Engineer: The target is a bacterial HEPN domain-containing protein.
Target sequence: MNLLTLEWVEKAEGDLVTARREYHARKSPNYDAVCFHTQQAAEKYLKAFLQERGNPIPRVHSLIELLAIISNHDASFMLIQADLNLMEGYGVQFRYPGFSADKAEAKAALLAAERVCSFVRVKLNL
Starting binder: SKKDKEQKVLKYLEFMYKYLKNQKAAQVDWLEELEEDAEEGDDGDDEDYEEDKKDLEDQIDELDDQLKDVEKQIKEQEKKLQ

Structure prediction before any mutation:
């Protein structure tokens, strides 16, 4: 595996661990942070896949735009489209007043991120 | 050809098996971590812990059921290719 690919994966795993631990926090869990880190994990895993293919890493944060780029090379990634749609925008959405995640939204985001990360791990032979 | 199509179905099923196995491994790791944190801390109530634990256990059980189903489909598909 490319060393840069491994670095993307390590950063993505860090976000996933952070989201998971925050979701299960016993006092005052920050569900906005859970949603943010799930989107970050998914984004970095998609960029890890592009890195391993030898593609330039696009300067985009949209999961759906990354999916469109990737699906031109591997259409099976459409299997995770719904999970990516769910997290789309979570990198910025909860920074604004009036937008807060609850536990149910954070749980859905965490499960979606777990599925996305697992899918890409298998694609990367991890 | 029909044999080529059946081989593609088998490869898809094998990918799905690996994918579900990877998901299960991750959920088992999280269940273990949740249980370890509960032993160290007493800063949440038991109801939240039991809910989170049950959710993880239910997810693992569902993944086990899906793995059994995919394994059965793999065996059936392998017979078609004999």
């Amino acid at each position: 595996m490319n060393l840069l690919t491994l670095e993307w994966v390590e950063k993505a795993e860090g976000d996933l661990v952070t989201a998971r631990r925050e979701y299960h926090a016993r006092k005052s869990p920050n569900y906005d942070a859970v949603c943010f880190h799930t989107q970050q994990a998914a984004e970095k895993y998609l960029k890890a896949f592009l890195q391993e293919r030898g593609n330039p890493i696009p300067r985009v944060h949209s999961l759906i735009e990354l999916l469109a780029i990737i699906s031109n090379h591997d259409a099976s990634f459409m299997l995770i489209q719904a999970d990516l749609n769910l997290m789309e925008g979570y990198g910025v959405q909860f920074r604004y007043p009036g937008f807060s995640a609850d536990k149910a939204e954070a749980k859905a985001a965490l499960l979606a991120a777990e599925r996305v990360c697992s899918f890409v791990r298998v694609k990367l032979n991890l | 050809s029909k044999k080529d199509k059946e081989q593609k179905v088998l490869k898809y099923l094998e990918f799905m098996y690996k994918y579900l196995k990877n998901q299960k491994a991750a959920q088992v790791d999280w269940l273990e971590e949740l249980e370890e944190d509960a032993e160290e801390g007493d800063d949440g109530d038991d109801e939240d812990y039991e809910e989170d634990k049950k959710d993880l256990e239910d997810q693992i059980d569902e993944l086990d059921d899906q793995l059994k189903d995919v394994e059965k489909q793999i065996k059936e598909q392998e017979k078609k290719l004999q």
The complexes are computed models, and whether a replacement strengthens, weakens or preserves binding is likewise a computed judgement, not a measurement. The first variant is Q27M. Binder Q27 is on helix 1, only lightly touching target L111 and E114. What does methionine do there?

Analyst: The variant ranks higher than the starting design, so Q27M is carried forward. M27 now packs against target L111. The likely reason is polarity: a flexible, nonpolar side chain suits a leucine better than an amide does. Nearby, binder Q23 also packs on target R115, and W30 on L111.

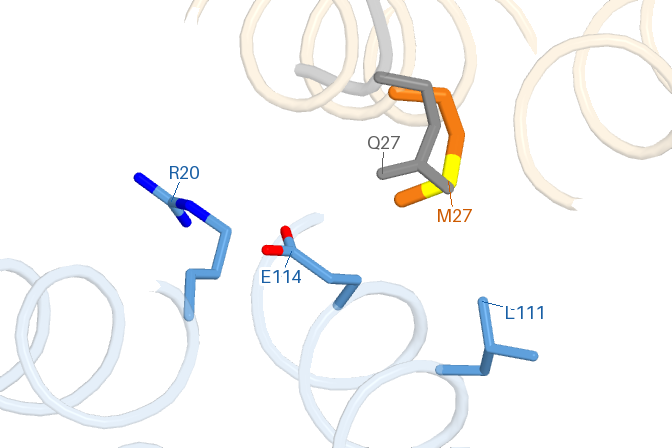
Close-up of Q27M with target residues R20, L111 and E114 in blue, the old side chain in gray and the new one in orange. In every panel, a dashed line is a polar contact in that particular model; the description keeps to bonds found in a majority of the models.

Engineer: Now A26Q with Q59P. Binder A26, on helix 1, has slight contact with target E114, S118 and R121. Q59, on helix 2, packs on target L111.

Analyst: Together they are predicted to impair binding severely, and the running best stays. Q26 does gain contacts, packing on target E114 and S118 and hydrogen-bonding to the S118 backbone. P59, however, keeps only a slight touch on L111, and binder N22 loses its hydrogen bond to target R121. Proline fits poorly inside a helix, which may contribute, but the two replacements aren't separated.

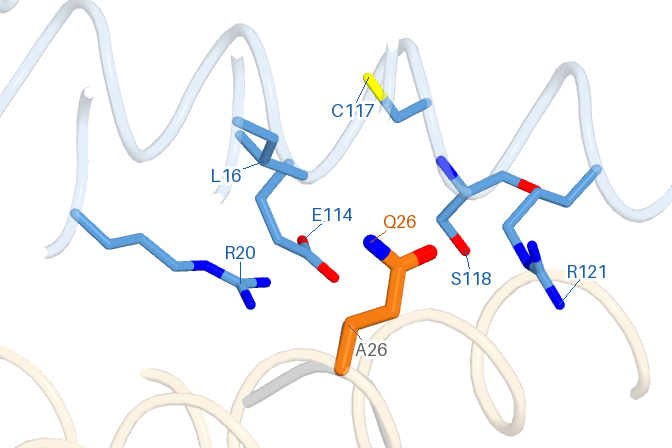
Close-up of A26Q with target residues L16, R20, E114, C117, S118 and R121.

Engineer: Next, F15Y with L34Y, both on helix 1. Binder F15 packs on target F119, V122 and K123, while L34 packs on target H24.

Analyst: This variant is a far poorer predicted binder and is dropped. Neither new tyrosine is placed with confidence, so there are no reliable new contacts to interpret. Each replacement adds a polar hydroxyl to a nonpolar side chain, but which one does the harm is unknown.

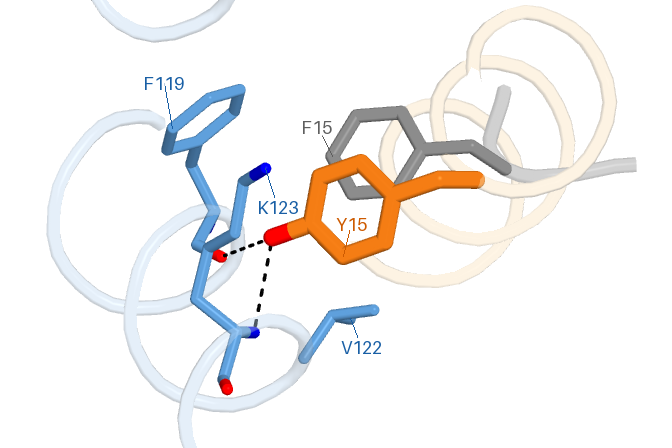
Close-up of F15Y with target residues F119, V122 and K123.

Engineer: What about D52F alone? Binder D52, on helix 2, hydrogen-bonds to and packs on target H24, and forms a salt bridge with target K103.

Analyst: The replacement is expected to reduce affinity greatly; D52 stays. F52 packs on target Y23, H24 and K107, and binder D43 picks up a salt bridge with target R26. More packing evidently doesn't compensate. A reasonable inference is that this lysine-rich patch needs the negative charge that phenylalanine lacks.

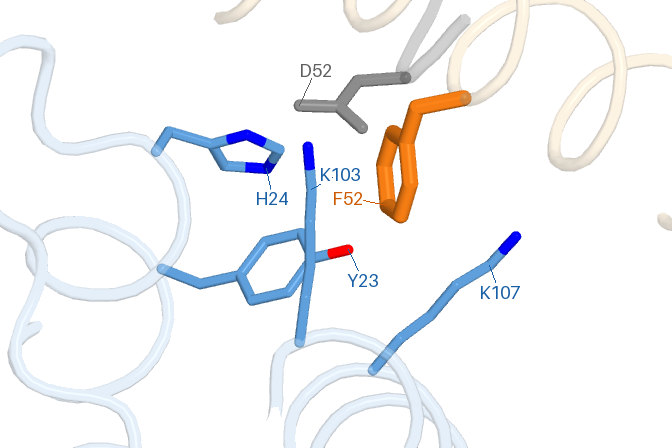
Close-up of D52F with target residues Y23, H24, K103 and K107.

Engineer: F15Y again, this time with A38I. F15 has the same contacts with target F119, V122 and K123. Binder A38, further along helix 1, is only marginally near target R26.

Analyst: The pair ranks far lower, and the running best is unchanged. Y15 keeps all of F15's packing and adds a hydrogen bond to the F119 backbone; I38 gains nothing firm. Elsewhere, binder D46 forms a salt bridge with target R26, while D52 loses its hydrogen bond to target H24. The contacts don't account for so large a drop.

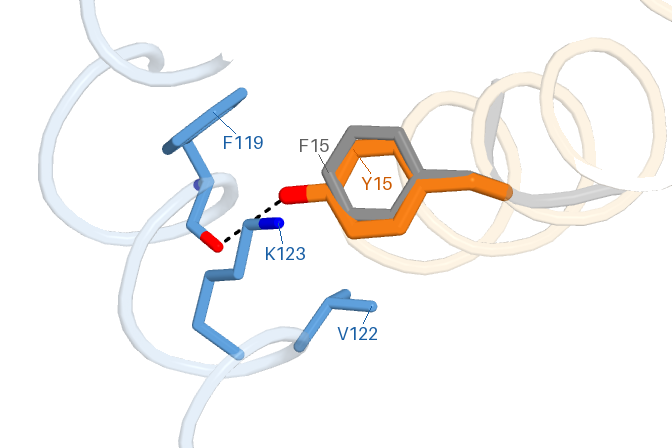
Close-up of F15Y with target residues F119, V122 and K123.

Engineer: And F15Y with E33F? Binder E33, on helix 1, has a salt bridge with target R20.

Analyst: That combination is predicted to be strongly deleterious, so neither replacement is kept. Y15 again retains the phenylalanine's packing and gains the backbone hydrogen bond to F119. F33 packs on target R20 and R21 but gives up the salt bridge. Losing that charge pairing could cost something, though F15Y is present too and the blame can't be divided.

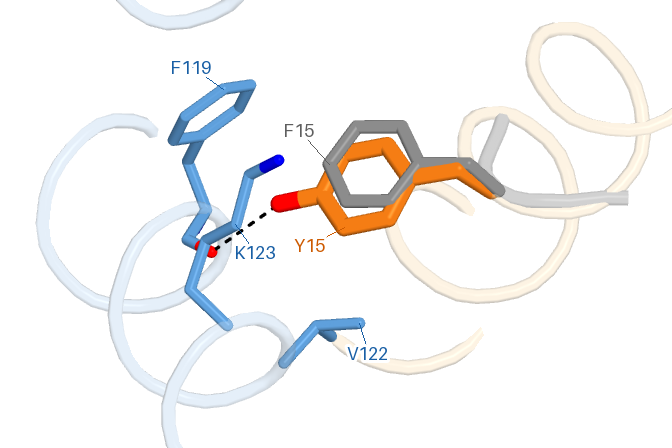
Close-up of F15Y with target residues F119, V122 and K123.

Engineer: Consider N22Y with M27L, both on helix 1. Binder N22 hydrogen-bonds to target S118 and R121 and packs on S118, R121 and V122. M27 packs on L111.

Analyst: The variant is predicted to be neutral, about level with the running best, which remains in place. Y22 packs on target R121, V122 and L126, with its own backbone hydrogen-bonding to S118. L27 touches L111 only lightly. Perhaps the tyrosine's larger packing surface offsets the lost side-chain hydrogen bonds, but the two replacements could also be cancelling each other.

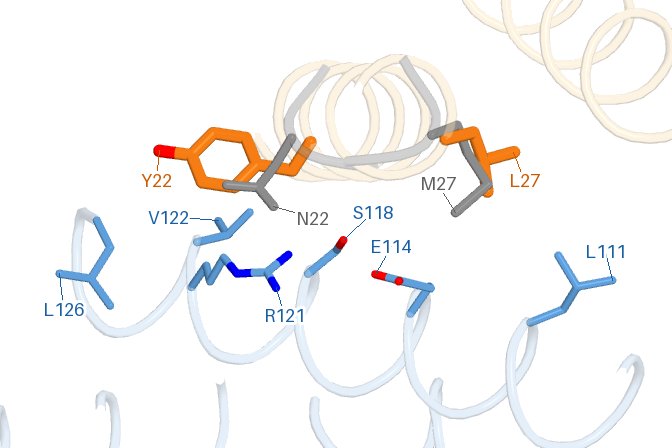
Close-up of N22Y and M27L with target residues L111, E114, S118, R121, V122 and L126.

Engineer: Y19R is a single replacement on helix 1. Binder Y19 packs on target S118 and F119.

Analyst: Binding is predicted to be badly impaired, so tyrosine stays. The arginine has no confidently modelled position, which leaves no new contacts to weigh. The probable cost is the loss of an aromatic side chain beside target F119.

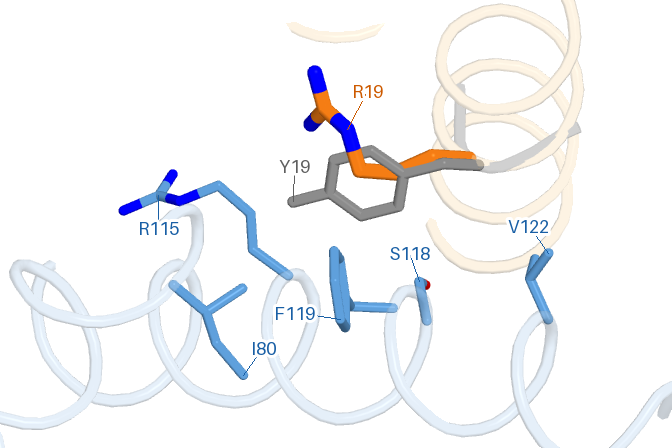
Close-up of Y19R, laid onto the earlier design's pose, with target residues I80, R115, S118, F119 and V122.

Engineer: K18T with A38V, then. Binder K18, on helix 1, packs on target V122, and A38 is again at the margin near target R26.

Analyst: It ranks far below the running best and is not carried forward. Neither T18 nor V38 settles into a trustworthy position. Threonine is shorter than lysine and may not cover V122 as well, but A38V could equally be involved.

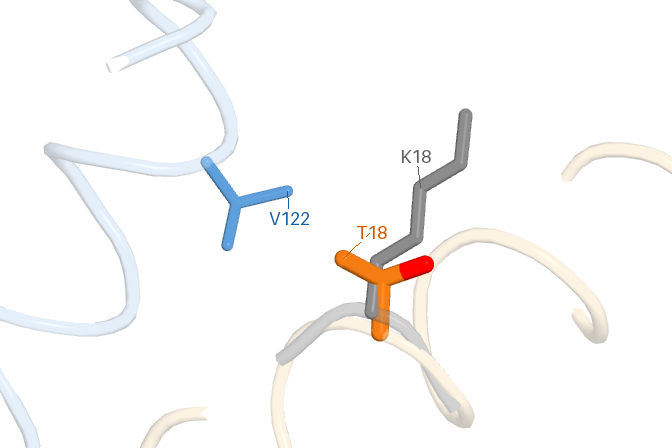
Close-up of K18T with target residue V122.

Engineer: Position 22 again, now N22R by itself. N22 still has its hydrogen bonds to target S118 and R121.

Analyst: Arginine makes a much poorer predicted binder here, and N22 is retained. R22 packs on target R121 and V122 and hydrogen-bonds to the L126 backbone, so contact isn't what is missing. It does sit close to R121 with the same positive charge, and that repulsion is the likeliest problem.

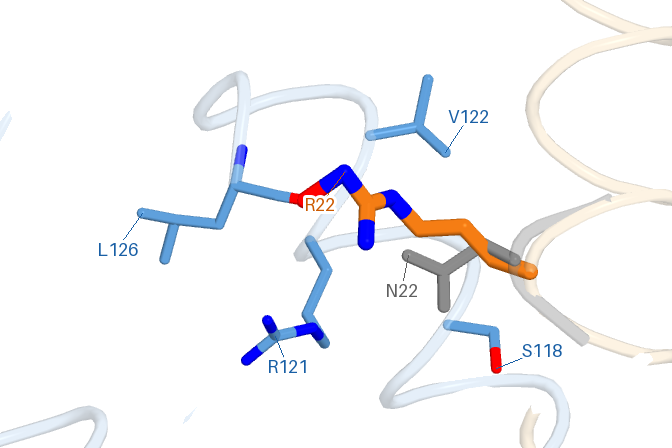
Close-up of N22R with target residues S118, R121, V122 and L126.

Engineer: F15M with A38H changes two helix 1 positions: F15, against target F119, V122 and K123, and A38, at the edge near target R26.

Analyst: Affinity is expected to fall steeply, and the running best holds. M15 only grazes target S76, L79 and F119, and H38 finds no steady partner. Methionine is nonpolar but not aromatic, so weaker packing by F119 is a plausible factor; A38H prevents a firm attribution.

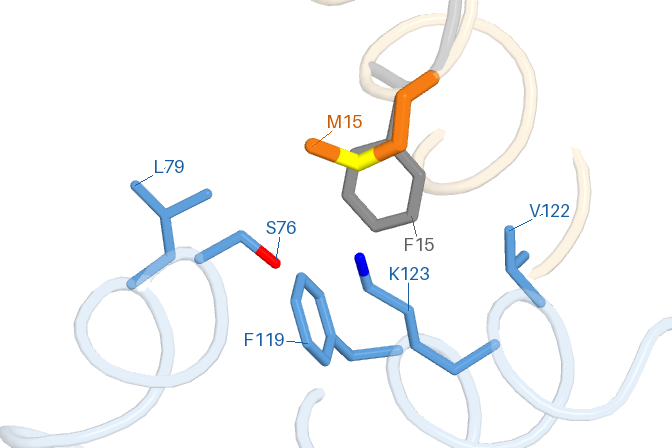
Close-up of F15M with target residues S76, L79, F119, V122 and K123.

Engineer: Y19R with D37S. Y19 packs on target S118 and F119. Binder D37, near the end of helix 1, uses its backbone to hydrogen-bond to target R26.

Analyst: Also far lower in rank, and set aside. This time R19 is modelled clearly, packing on S118 and F119 and hydrogen-bonding to the R115 backbone. S37 has only slight contact with R26. Y19R is strongly unfavorable on its own, so D37S at least doesn't rescue it; its separate effect is unknown.

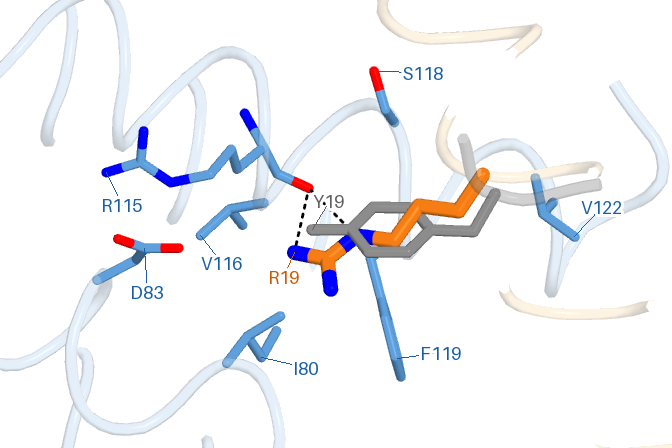
Close-up of Y19R with target residues I80, D83, R115, V116, S118, F119 and V122.

Engineer: K18T with Y19I alters two neighbors on helix 1, K18 against target V122 and Y19 against S118 and F119.

Analyst: The pair is predicted to be heavily deleterious, leaving the running best as it is. Neither new side chain has a dependable position. Both are smaller than what they replace, and isoleucine also lacks tyrosine's aromatic ring, so lost packing is the simplest inference, without assigning shares.

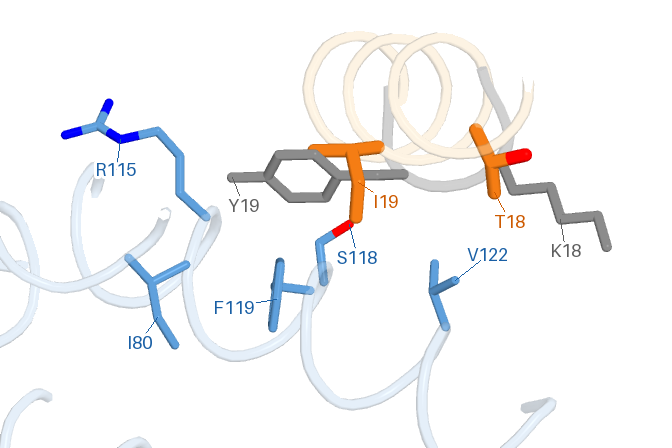
Close-up of Y19I and K18T with target residues I80, R115, S118, F119 and V122.

Engineer: Q23Y with E33Y, both on helix 1. Binder Q23 packs on target R115, and E33 has its salt bridge with target R20.

Analyst: The variant is a better predicted binder, and both replacements are carried forward. Y23 packs on target E114 and R115 and hydrogen-bonds to R115. Y33 trades the salt bridge for packing on R20 and H24. Binder D37 also gains a salt bridge with target R26. Larger aromatic surfaces probably help, but the gain belongs to the pair.

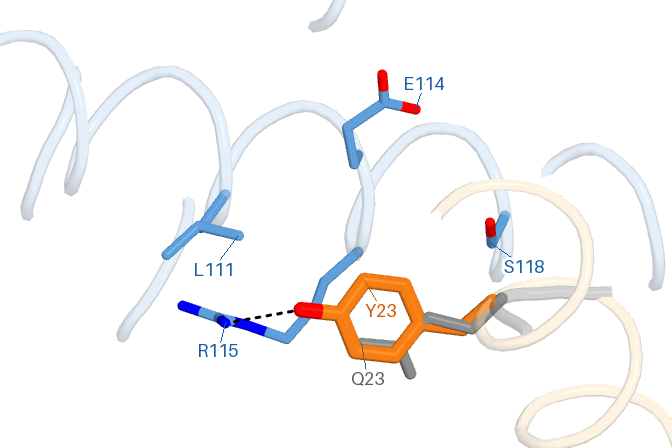
Close-up of Q23Y with target residues L111, E114, R115 and S118.

Engineer: With those in place, Y23D tests the new binder tyrosine, which packs on target E114 and R115 and hydrogen-bonds to R115.

Analyst: Aspartate ranks far lower, so Y23 remains. D23 has no reliable modelled position. It is much smaller and has no aromatic ring, so the tyrosine's packing is probably lost.

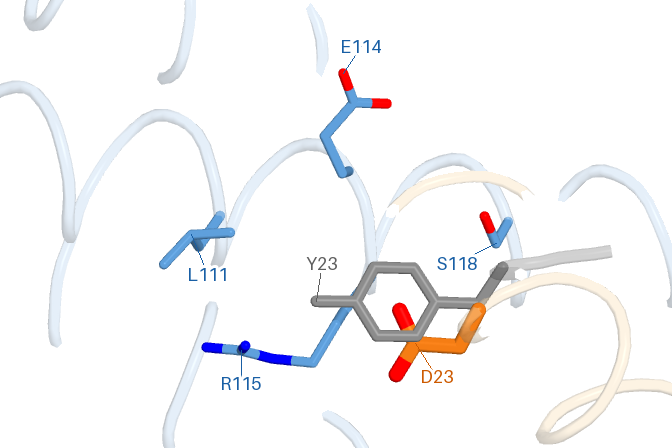
Close-up of Y23D with target residues L111, E114, R115 and S118.

Engineer: Finally, Y23M with D29E. Y23 has those same contacts; binder D29, also on helix 1, lies only loosely near target R20.

Analyst: This one is predicted to impair binding, though less drastically than the aspartate variant, and it isn't adopted. M23 packs on target E114, R115 and S118 but can't replace the hydrogen bond to R115. E29 is as loosely placed as D29. Binder Y33 also loses its packing on R20 and H24. The missing polar contact may matter, but D29E is a second variable.

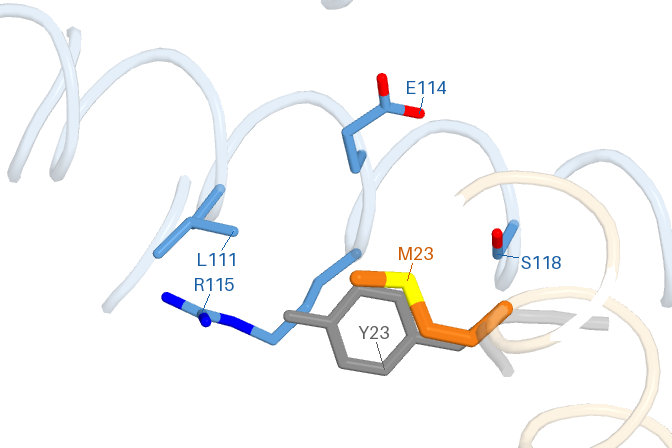
Close-up of Y23M with target residues L111, E114, R115 and S118.

Engineer: So which design is the overall best?

Analyst: It is the start plus Q27M, Q23Y and E33Y, and it ranks far higher than the starting design.
Best design: SKKDKEQKVLKYLEFMYKYLKNYKAAMVDWLEYLEEDAEEGDDGDDEDYEEDKKDLEDQIDELDDQLKDVEKQIKEQEKKLQ

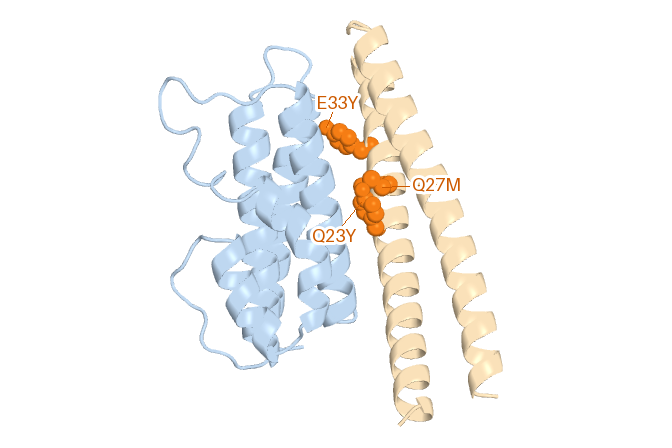
The whole final complex, with the target in pale blue, the binder in pale orange and the side chains that differ from the start as orange spheres.

Engineer: What does this target want from a binder?

Analyst: The predictions favor a helix 1 with a largely aromatic and nonpolar face. Y19 belongs beside target S118 and F119; arginine there is strongly disfavored, even when modelled in contact. F15 is best left alone, since every variant that changes it ranks far lower, although always with a second replacement. K18 deserves the same caution.

At 23, tyrosine is favored next to target E114 and R115, and aspartate is to be avoided. At 27, methionine suits L111 better than glutamine. Position 22 accepts asparagine, and perhaps tyrosine, but not arginine near target R121. Position 33 can hold tyrosine against R20 and H24, at least alongside Y23. W30, which packs on R20, L110, L111 and E114, is untested.

Helix 2 should supply negative charge to target K103 and K107. D52 is the tested case, and phenylalanine fails there; D48 and D55 make similar salt bridges but are untested. Proline at 59 is a risk, though it is tried only with A26Q. Above all, added contacts alone don't ensure a better predicted binder: charge and side-chain character have to match as well.